The starting design was a 75-residue minibinder, modelled with its first helix against a helix of the target and its second strand paired with a target strand. The target was an HTH AsnC-type domain-containing protein from Pseudomonadota.

Target sequence: MNAEKPHKQALSRRVSSTPPFTYNQAMETPLDPFDRKILEFVQRDCQVNAEVIAEAVGLSASAVQRRLRRLRAEKVITAEVAIVDPQVVGQRMQFIAGIELKDNYEALPRIRAWVQKEPEVQQLFYVTGAVDLVMVILSKSVKEYDALSARLMAEVPQVIRMTTNVVIDAMKSDLYVPVDE

Starting binder: GVSVRAEVIPVDGKEPTPRQQEILAFLKAGMAESRLDQFKEALARGENPKKRIAEADLVVLGQSFKLIVEVEAVN

The two are predicted to dock like this:
């Protein structure tokens, strides 16, 4: 840009095609069709043999391995972890809480930091709906969930309401990301 | 001693179904235990709480409820 510091953009002054959300910044890593097919395989089984992938997509095994190294290095593949059945390690209860905040500017960094220290908190989303945040929690019991909710309310005073939904059946819990264009 | 009381209030005034009652009783027992333990811990730390009231907003099978737990020091 140089430009691009506002006096130069000529034309019709292109309007950004990026949604107006904070996670829309940063460079994109270019993915080609082979990268996308590799991502399909590894999202379903991250231990899949590179030779199996290579045969399926029409590359050599070494080419697949090089692409996997790049995809990991560039954080396209952000993590490779085991997924544990909550019922096998004790019957965990799952809760989905809607959280209303006051003063979101100050609250968001605080609660973002708070959840990093709480292993029971599985996910936290900042949303555009009737509540400000949606939190997904796995707890040993209602007692432990209530204790967690009490800690949150005490440590993040900007939380004005927390509405609890108990999950009766986790009918689908999938982390797969569609990679087709 | 210490007493604990818990009450479930339907937000829209509609009485809970038997299945909702079963789920709410389970949630009520867990929250009551949690708040009782917190009250006892405060006493053990040398704090002298006399009465605490806690509220939780719940949705059970499409209906909103307020669960209220009161913990009180008694003679």
């Amino acid at each position: 840009m140089n430009a691009e510091k506002p006096h130069k953009q000529a034309l019709s002054r292109r309007v950004s095609s990026t949604p107006p959300f904070t996670y829309n910044q940063a460079m994109e890593t270019p993915l080609d069709p082979f990268d996308r097919k590799i991502l399909e395989f590894v999202q379903r089984d991250c231990q899949v043999n590179a030779e199996v992938i290579a045969e399926a997509v029409g590359l050599s095994a070494s080419a697949v391995q090089r692409r996997l190294r790049r995809l990991r290095a560039e954080k396209v593949i952000t993590a490779e972890v085991a997924i544990v059945d909550p019922q096998v390690v004790g019957q965990r209860m799952q809760f989905i809480a809607g959280i209303e905040l006051k003063d979101n500017y100050e609250a968001l960094p605080r609660i973002r930091a708070w959840v990093q220290k709480e292993p029971e908190v599985q996910q936290l989303f900042y949303v555009t709906g009737a509540v400000d945040l949606v939190m997904v929690i796995l707890s040993k019991s209602v007692k432990e969930y209530d204790a967690l909710s009490a800690r949150l309310m005490a440590e993040v005073p900007q939380v004005i309401r927390m509405t609890t939904n108990v999950v009766i059946d986790a009918m689908k819990s999938d982390l797969y990301v569609p990679v087709d264009e | 001693g210490v007493s604990v009381r818990a009450e479930v209030i339907p937000v829209d005034g509609k009485e809970p179904t038997p299945r909702q009652q079963e789920i709410l009783a389970f949630l009520k027992a867990g929250m009551a235990e949690s708040r009782l333990d917190q009250f006892k811990e405060a006493l053990a730390r040398g704090e002298n709480p006399k009465k605490r009231i806690a509220e939780a907003d719940l949705v059970v099978l499409g209906q909103s409820f307020k669960l209220i737990v009161e913990v009180e020091a008694v003679n």

Every structure and binding outcome here came from computation, not experiment.

On the binder's helix, Phe26 and Leu27 covered a hydrophobic patch formed by target Met93, Val142 and Val166. Further along, Glu33 and Asp37 paired with target Lys143, while Met31, Ser34 and Arg35 gathered around target Asp146. On the strand, Asp57, Leu58 and Val59 ran alongside target Thr164. Each trial modified the best design so far, called the parent sequence.

The first trial combined Gly30Val and Val59Asn. Gly30 only grazed target Val142 and Lys143, and Val59 made a backbone hydrogen bond to target Thr164. The variant scored far below the parent sequence, with no reliable bound arrangement. A branched valine may have crowded the place where glycine let the helices approach, though the substitutions were not tested separately.

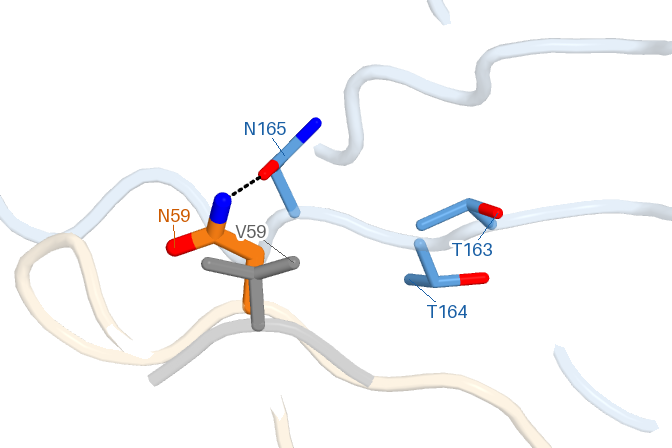
Val59Asn beside target Thr163, Thr164 and Asn165, with the old side chain gray, the new one orange and target residues blue. Throughout, dashed lines are the polar contacts of just the one model drawn; a bond that most other predictions lack is treated as absent in the text.

Next came Leu27Glu, Glu33Asp and Gln38Val. Leu27 rested on target Val142 and Val166, Glu33 formed a salt bridge with Lys143, and Gln38 brushed Asp146, Ala147 and Ala150. This combination scored far below the parent sequence and could not be placed with confidence. Burying a carboxylate against two valines was a plausible cause, although the shorter aspartate might also have struggled to reach the lysine.

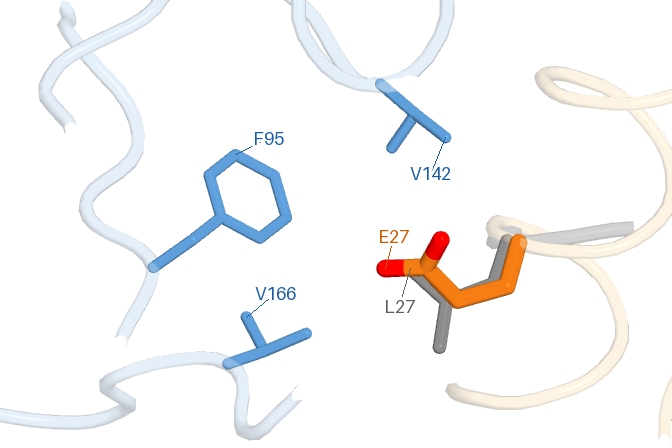
Leu27Glu overlaid on the parent's pose, near target Phe95, Val142 and Val166.

Ser34Tyr was tried alone. The serine sat against target Lys143 and Asp146 and hydrogen-bonded to the latter. Tyrosine scored far below it, and no dependable complex emerged. The ring was probably too large for this space between the helices, and its hydroxyl too distant from the backbone to replace serine's.

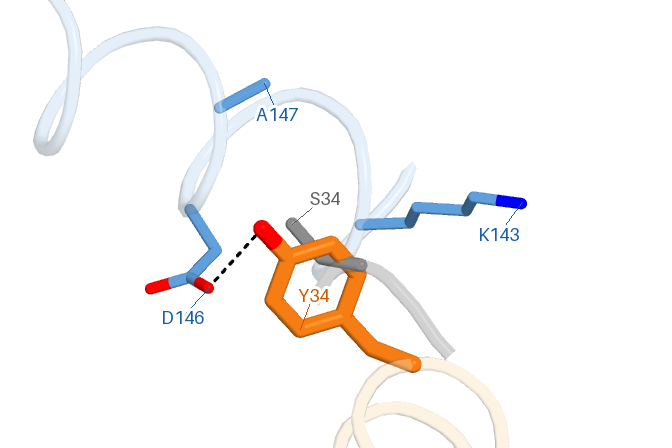
Ser34Tyr with target Lys143, Asp146 and Ala147.

Another trial grouped Arg35Gln, Gln38Asp and Asp57Glu. Arg35 formed a salt bridge with target Asp146, which Gln38 lightly touched. Asp57 lay against target Arg161 and Thr163, pairing with the arginine's charge. The result scored far below the parent sequence, and its binding mode was uncertain. Removing a positive charge near Asp146 while adding a negative one may have turned attraction into repulsion.

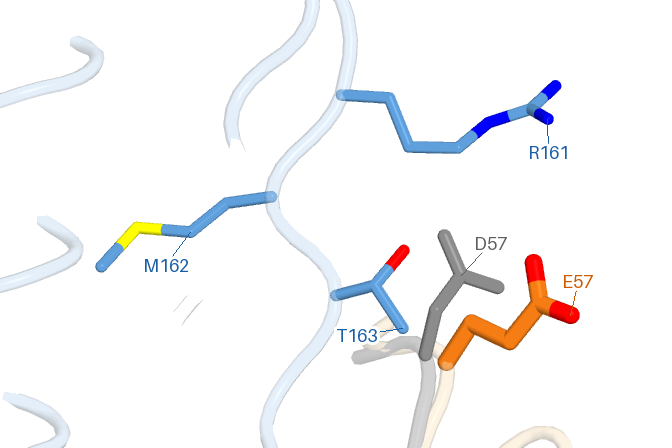
Asp57Glu superimposed on the parent's pose, with target Arg161, Met162 and Thr163.

Leu27Ser changed only the leucine that lay on target Val142 and Val166. It scored far below the parent sequence, leaving no trustworthy placement. A small polar side chain presumably could not cover those valines, which, together with the glutamate variant, suggested a need for hydrophobic bulk here.

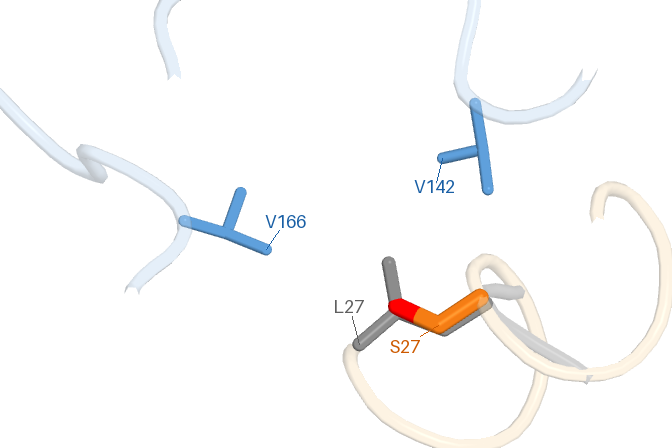
Leu27Ser next to target Val142 and Val166.

With Met31Tyr, an aromatic ring replaced a methionine that leaned on target Asp146. The two versions scored about level, so the parent sequence was kept. Tyr31 reached both Val142 and Asp146, but binder Leu27 lost contact with Val142 and Glu33 lost its salt bridge to target Lys143. The gain and the losses may have cancelled.

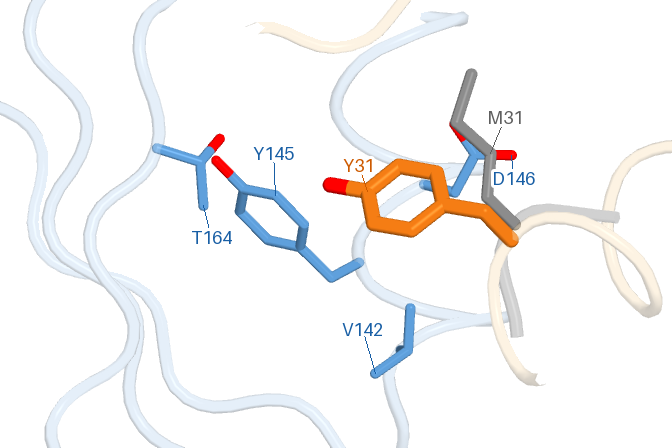
Met31Tyr among target Val142, Tyr145, Asp146 and Thr164.

Arg35Leu, Gln38Tyr and Val59Phe were then made together. They replaced the charge partner of target Asp146, a glutamine skimming the target helix, and a valine whose backbone bonded to target Thr164. The variant scored far below the parent sequence and had no convincing pose. Leucine could not supply the salt bridge, a likely cost, but either new ring could have contributed.

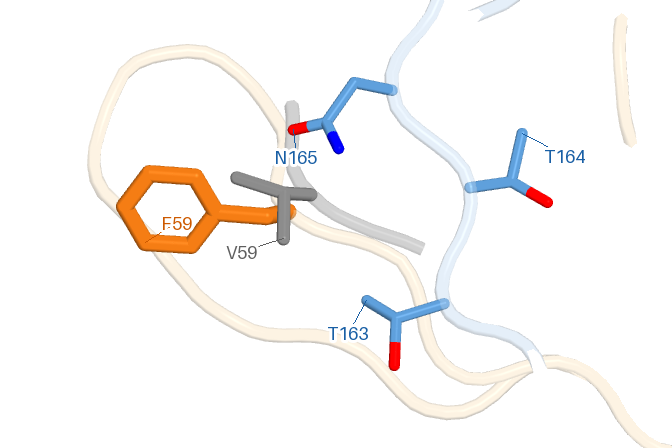
Val59Phe laid onto the parent's pose, beside target Thr163, Thr164 and Asn165.

Phe26Tyr and Arg35Lys altered the ring resting on target Met93 and Val142 and the charge paired with Asp146. This pair scored below the parent sequence. Both new residues kept those contacts. Elsewhere, binder Gln38 gained a hydrogen bond to Asp146 and Leu61 met target Ile168, while Met31 came away from Asp146. The contacts did not clearly explain the drop, though a hydroxyl may have been unwelcome in the hydrophobic patch.

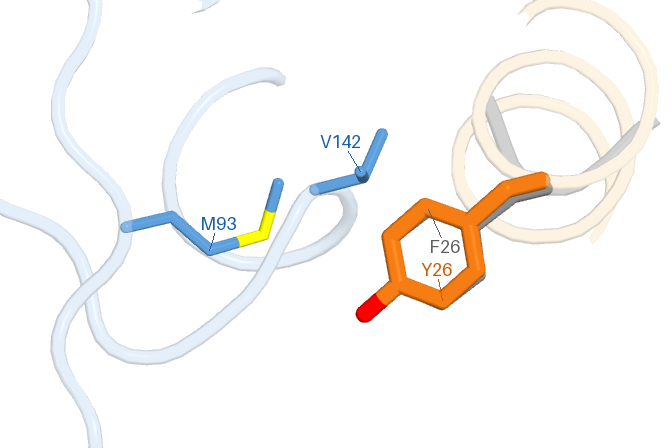
Phe26Tyr against target Met93 and Val142.

The next trial brought together Gly30Met, Glu33Asp and Val59Leu. Gly30 lay just within reach of target Val142 and Lys143, Glu33 paired with that lysine, and Val59 bonded to the backbone of Thr164. Together they scored far below the parent sequence, without a reliable model of the complex. As with valine, crowding at position 30 was possible, but so was a weakened salt bridge from position 33.

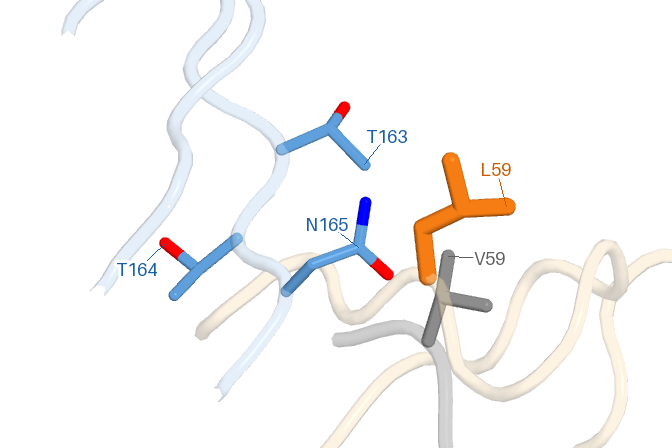
Val59Leu alongside target Thr163, Thr164 and Asn165.

Glu33Arg and Ser34Trp changed neighbours that both touched target Lys143, the serine also hydrogen-bonding to Asp146. The design scored far below the parent sequence, and its position on the target was unresolved. Arginine would be expected to repel the lysine, and tryptophan probably posed the same size problem as tyrosine.

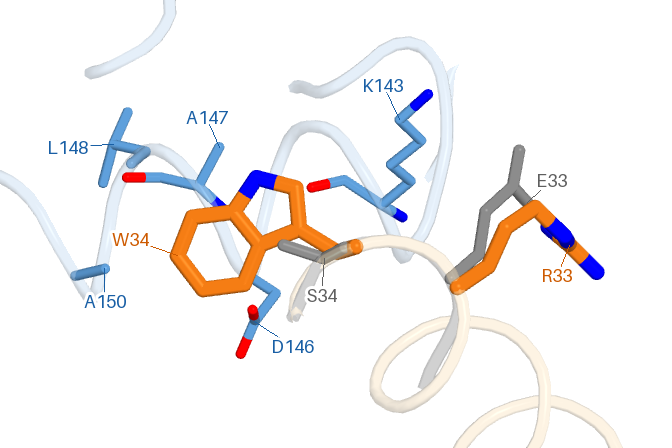
Ser34Trp and Glu33Arg overlaid on the parent's pose, with target Lys143, Asp146, Ala147, Leu148 and Ala150.

Asp57Tyr replaced the strand residue that contacted target Arg161 and Thr163, formed a salt bridge with the arginine and bonded to the backbone of Thr164. It scored above the parent sequence and was carried forward. Tyr57 kept everything except the salt bridge, and binder Met31 now also reached target Val142 and Tyr145. A broad ring lying on arginine and threonine may have been worth more than a charge pair competing with water.

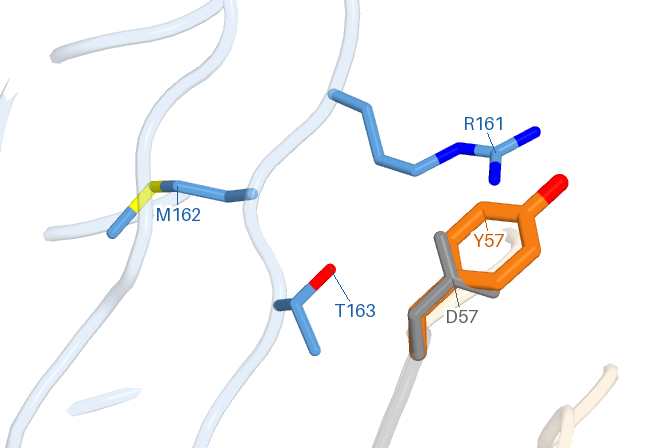
Asp57Tyr with target Arg161, Met162 and Thr163.

On that background came Phe26Met, Asn48Lys and Val59Gln. Phe26 covered target Met93 and Val142, Asn48 sat in a loop without consistent target contact, and Val59 paired with Thr164. The trio scored above the parent sequence, and all three were retained. Met26 touched the same residues, Lys48 made no lasting contact, and Gln59 preserved the backbone bond, so the contacts left the gain unexplained. Position 59 evidently did not require valine, perhaps because its bond used the main chain.

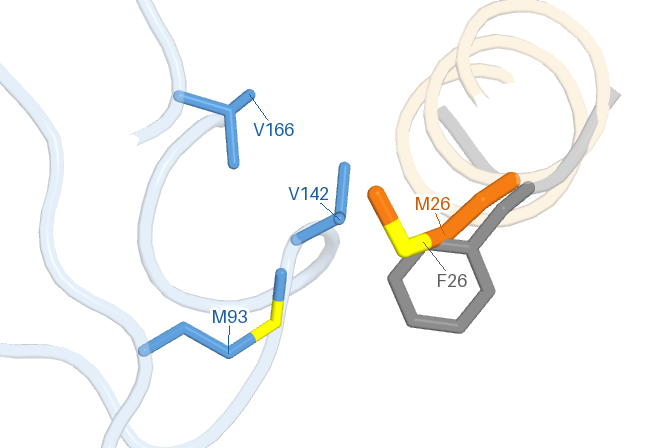
Phe26Met near target Met93, Val142 and Val166.

Ala56His and Val69Ile changed residues on the second and third strands, neither in regular contact with the target. Scoring above the parent sequence, this variant took its place. His56 formed a hydrogen bond to target Asp146, whereas Ile69 still had no stable partner there. The new bond was the likelier explanation, although isoleucine might have helped the binder's own fold.

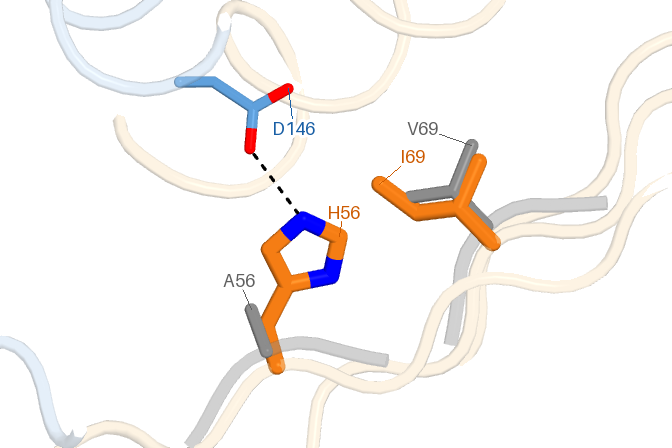
Ala56His and Val69Ile, shown with target Asp146.

Arg19Trp and Ile23Phe lay early in the binder's helix, where both original residues just brushed target Ile168. The variant scored below the parent sequence. Phe23 settled against Ile168 and Gln59 against target Asn165, but Trp19 found no steady partner. The added contacts did not account for the decline; an unengaged tryptophan or the loss of arginine may have outweighed them.

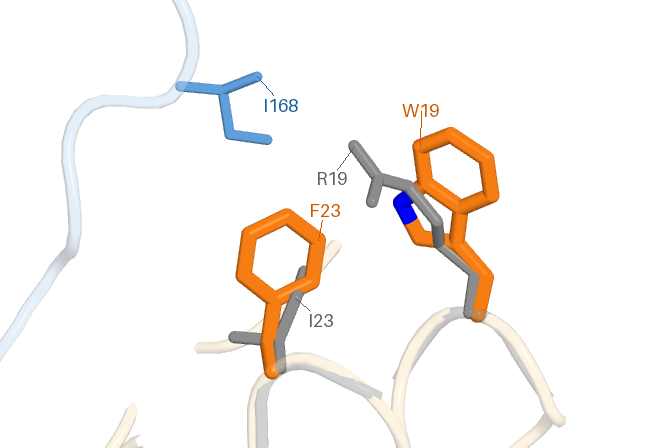
Ile23Phe and Arg19Trp, shown with target Ile168.

Met31Phe was paired with Arg35Gln. By then Met31 touched target Val142, Tyr145 and Asp146, and Arg35 still bridged to Asp146. These substitutions scored far below the parent sequence. Phe31 kept the same partners, while Gln35 offered only a hydrogen bond. Binder Met26 and Leu27 both lost Val142, and Glu33 lost its salt bridge to target Lys143. The ring may have displaced the helix, but tyrosine had caused similar losses with little net effect, which pointed toward the missing charge.

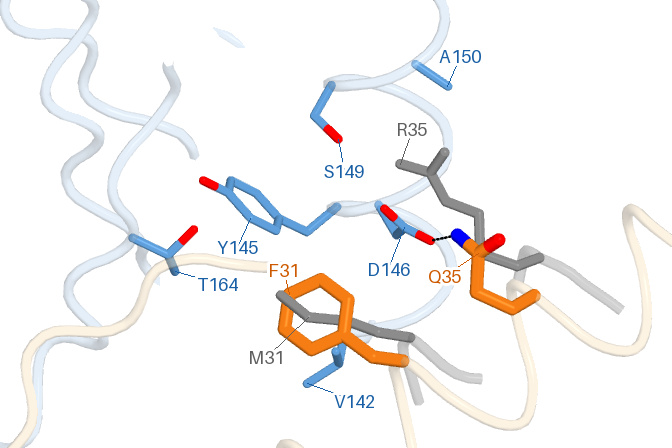
Met31Phe and Arg35Gln among target Val142, Tyr145, Asp146, Ser149, Ala150 and Thr164.

Arg35Tyr changed only the arginine paired with target Asp146. It scored far below the parent sequence. Tyr35 scarcely reached the aspartate, and binder Asp37 no longer lay against target Lys143, although Gln59 picked up Asn165. This was the most direct evidence that the salt bridge mattered, though the ring's shape could also have hurt.

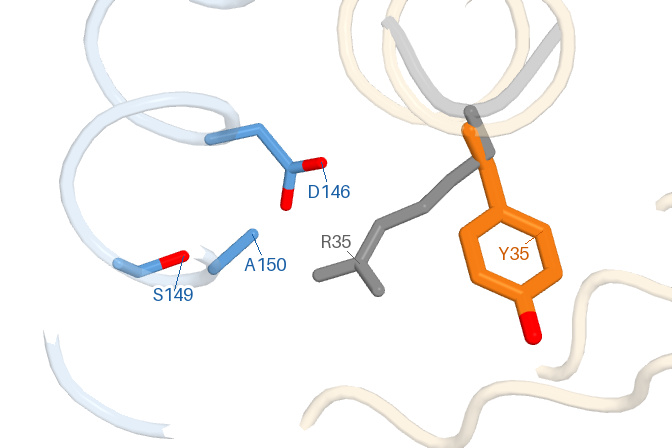
Arg35Tyr beside target Asp146, Ser149 and Ala150.

The best design carried Phe26Met, Asn48Lys, Ala56His, Asp57Tyr, Val59Gln and Val69Ile. It scored far above the starting design, with a confidently predicted interface.

Final binder: GVSVRAEVIPVDGKEPTPRQQEILAMLKAGMAESRLDQFKEALARGEKPKKRIAEHYLQVLGQSFKLIIEVEAVN

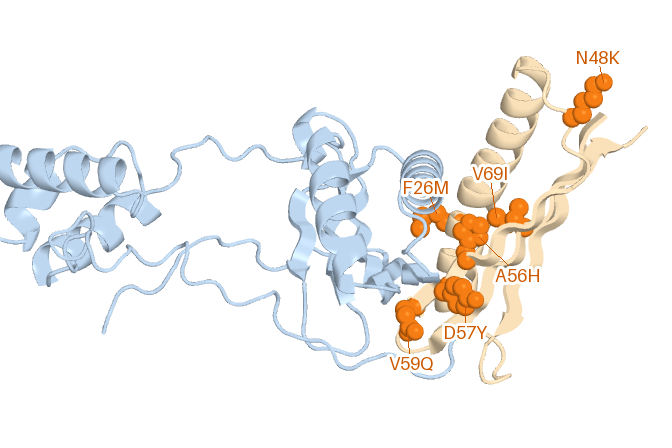
The whole final complex, with the target pale blue, the binder pale orange and side chains that differ from the start as orange spheres.

For this target, the predictions favored a helix with hydrophobic side chains over target Met93, Val142 and Val166, supplied here by Met26 and Leu27, with Met31 extending the coverage to Tyr145. They favored acidic residues at binder positions 33 and 37 facing target Lys143, although 37 was never varied and 33 never alone. Target Asp146 was best served by a small hydrogen-bonding Ser34 and a positive Arg35, probably helped by His56.

Along the strand, the favored designs kept backbone bonds from positions 57 and 59 to target Thr164, with Leu58 resting on it, and tyrosine outdid aspartate against Arg161 and Thr163. The predictions argued against polar residues at 27, large rings at 34 and replacing the arginine at 35. Less certainly, since these changes came only in combinations, they also discouraged enlarging Gly30, shortening Glu33 or reversing its charge, and adding aromatic bulk at 19 and 23.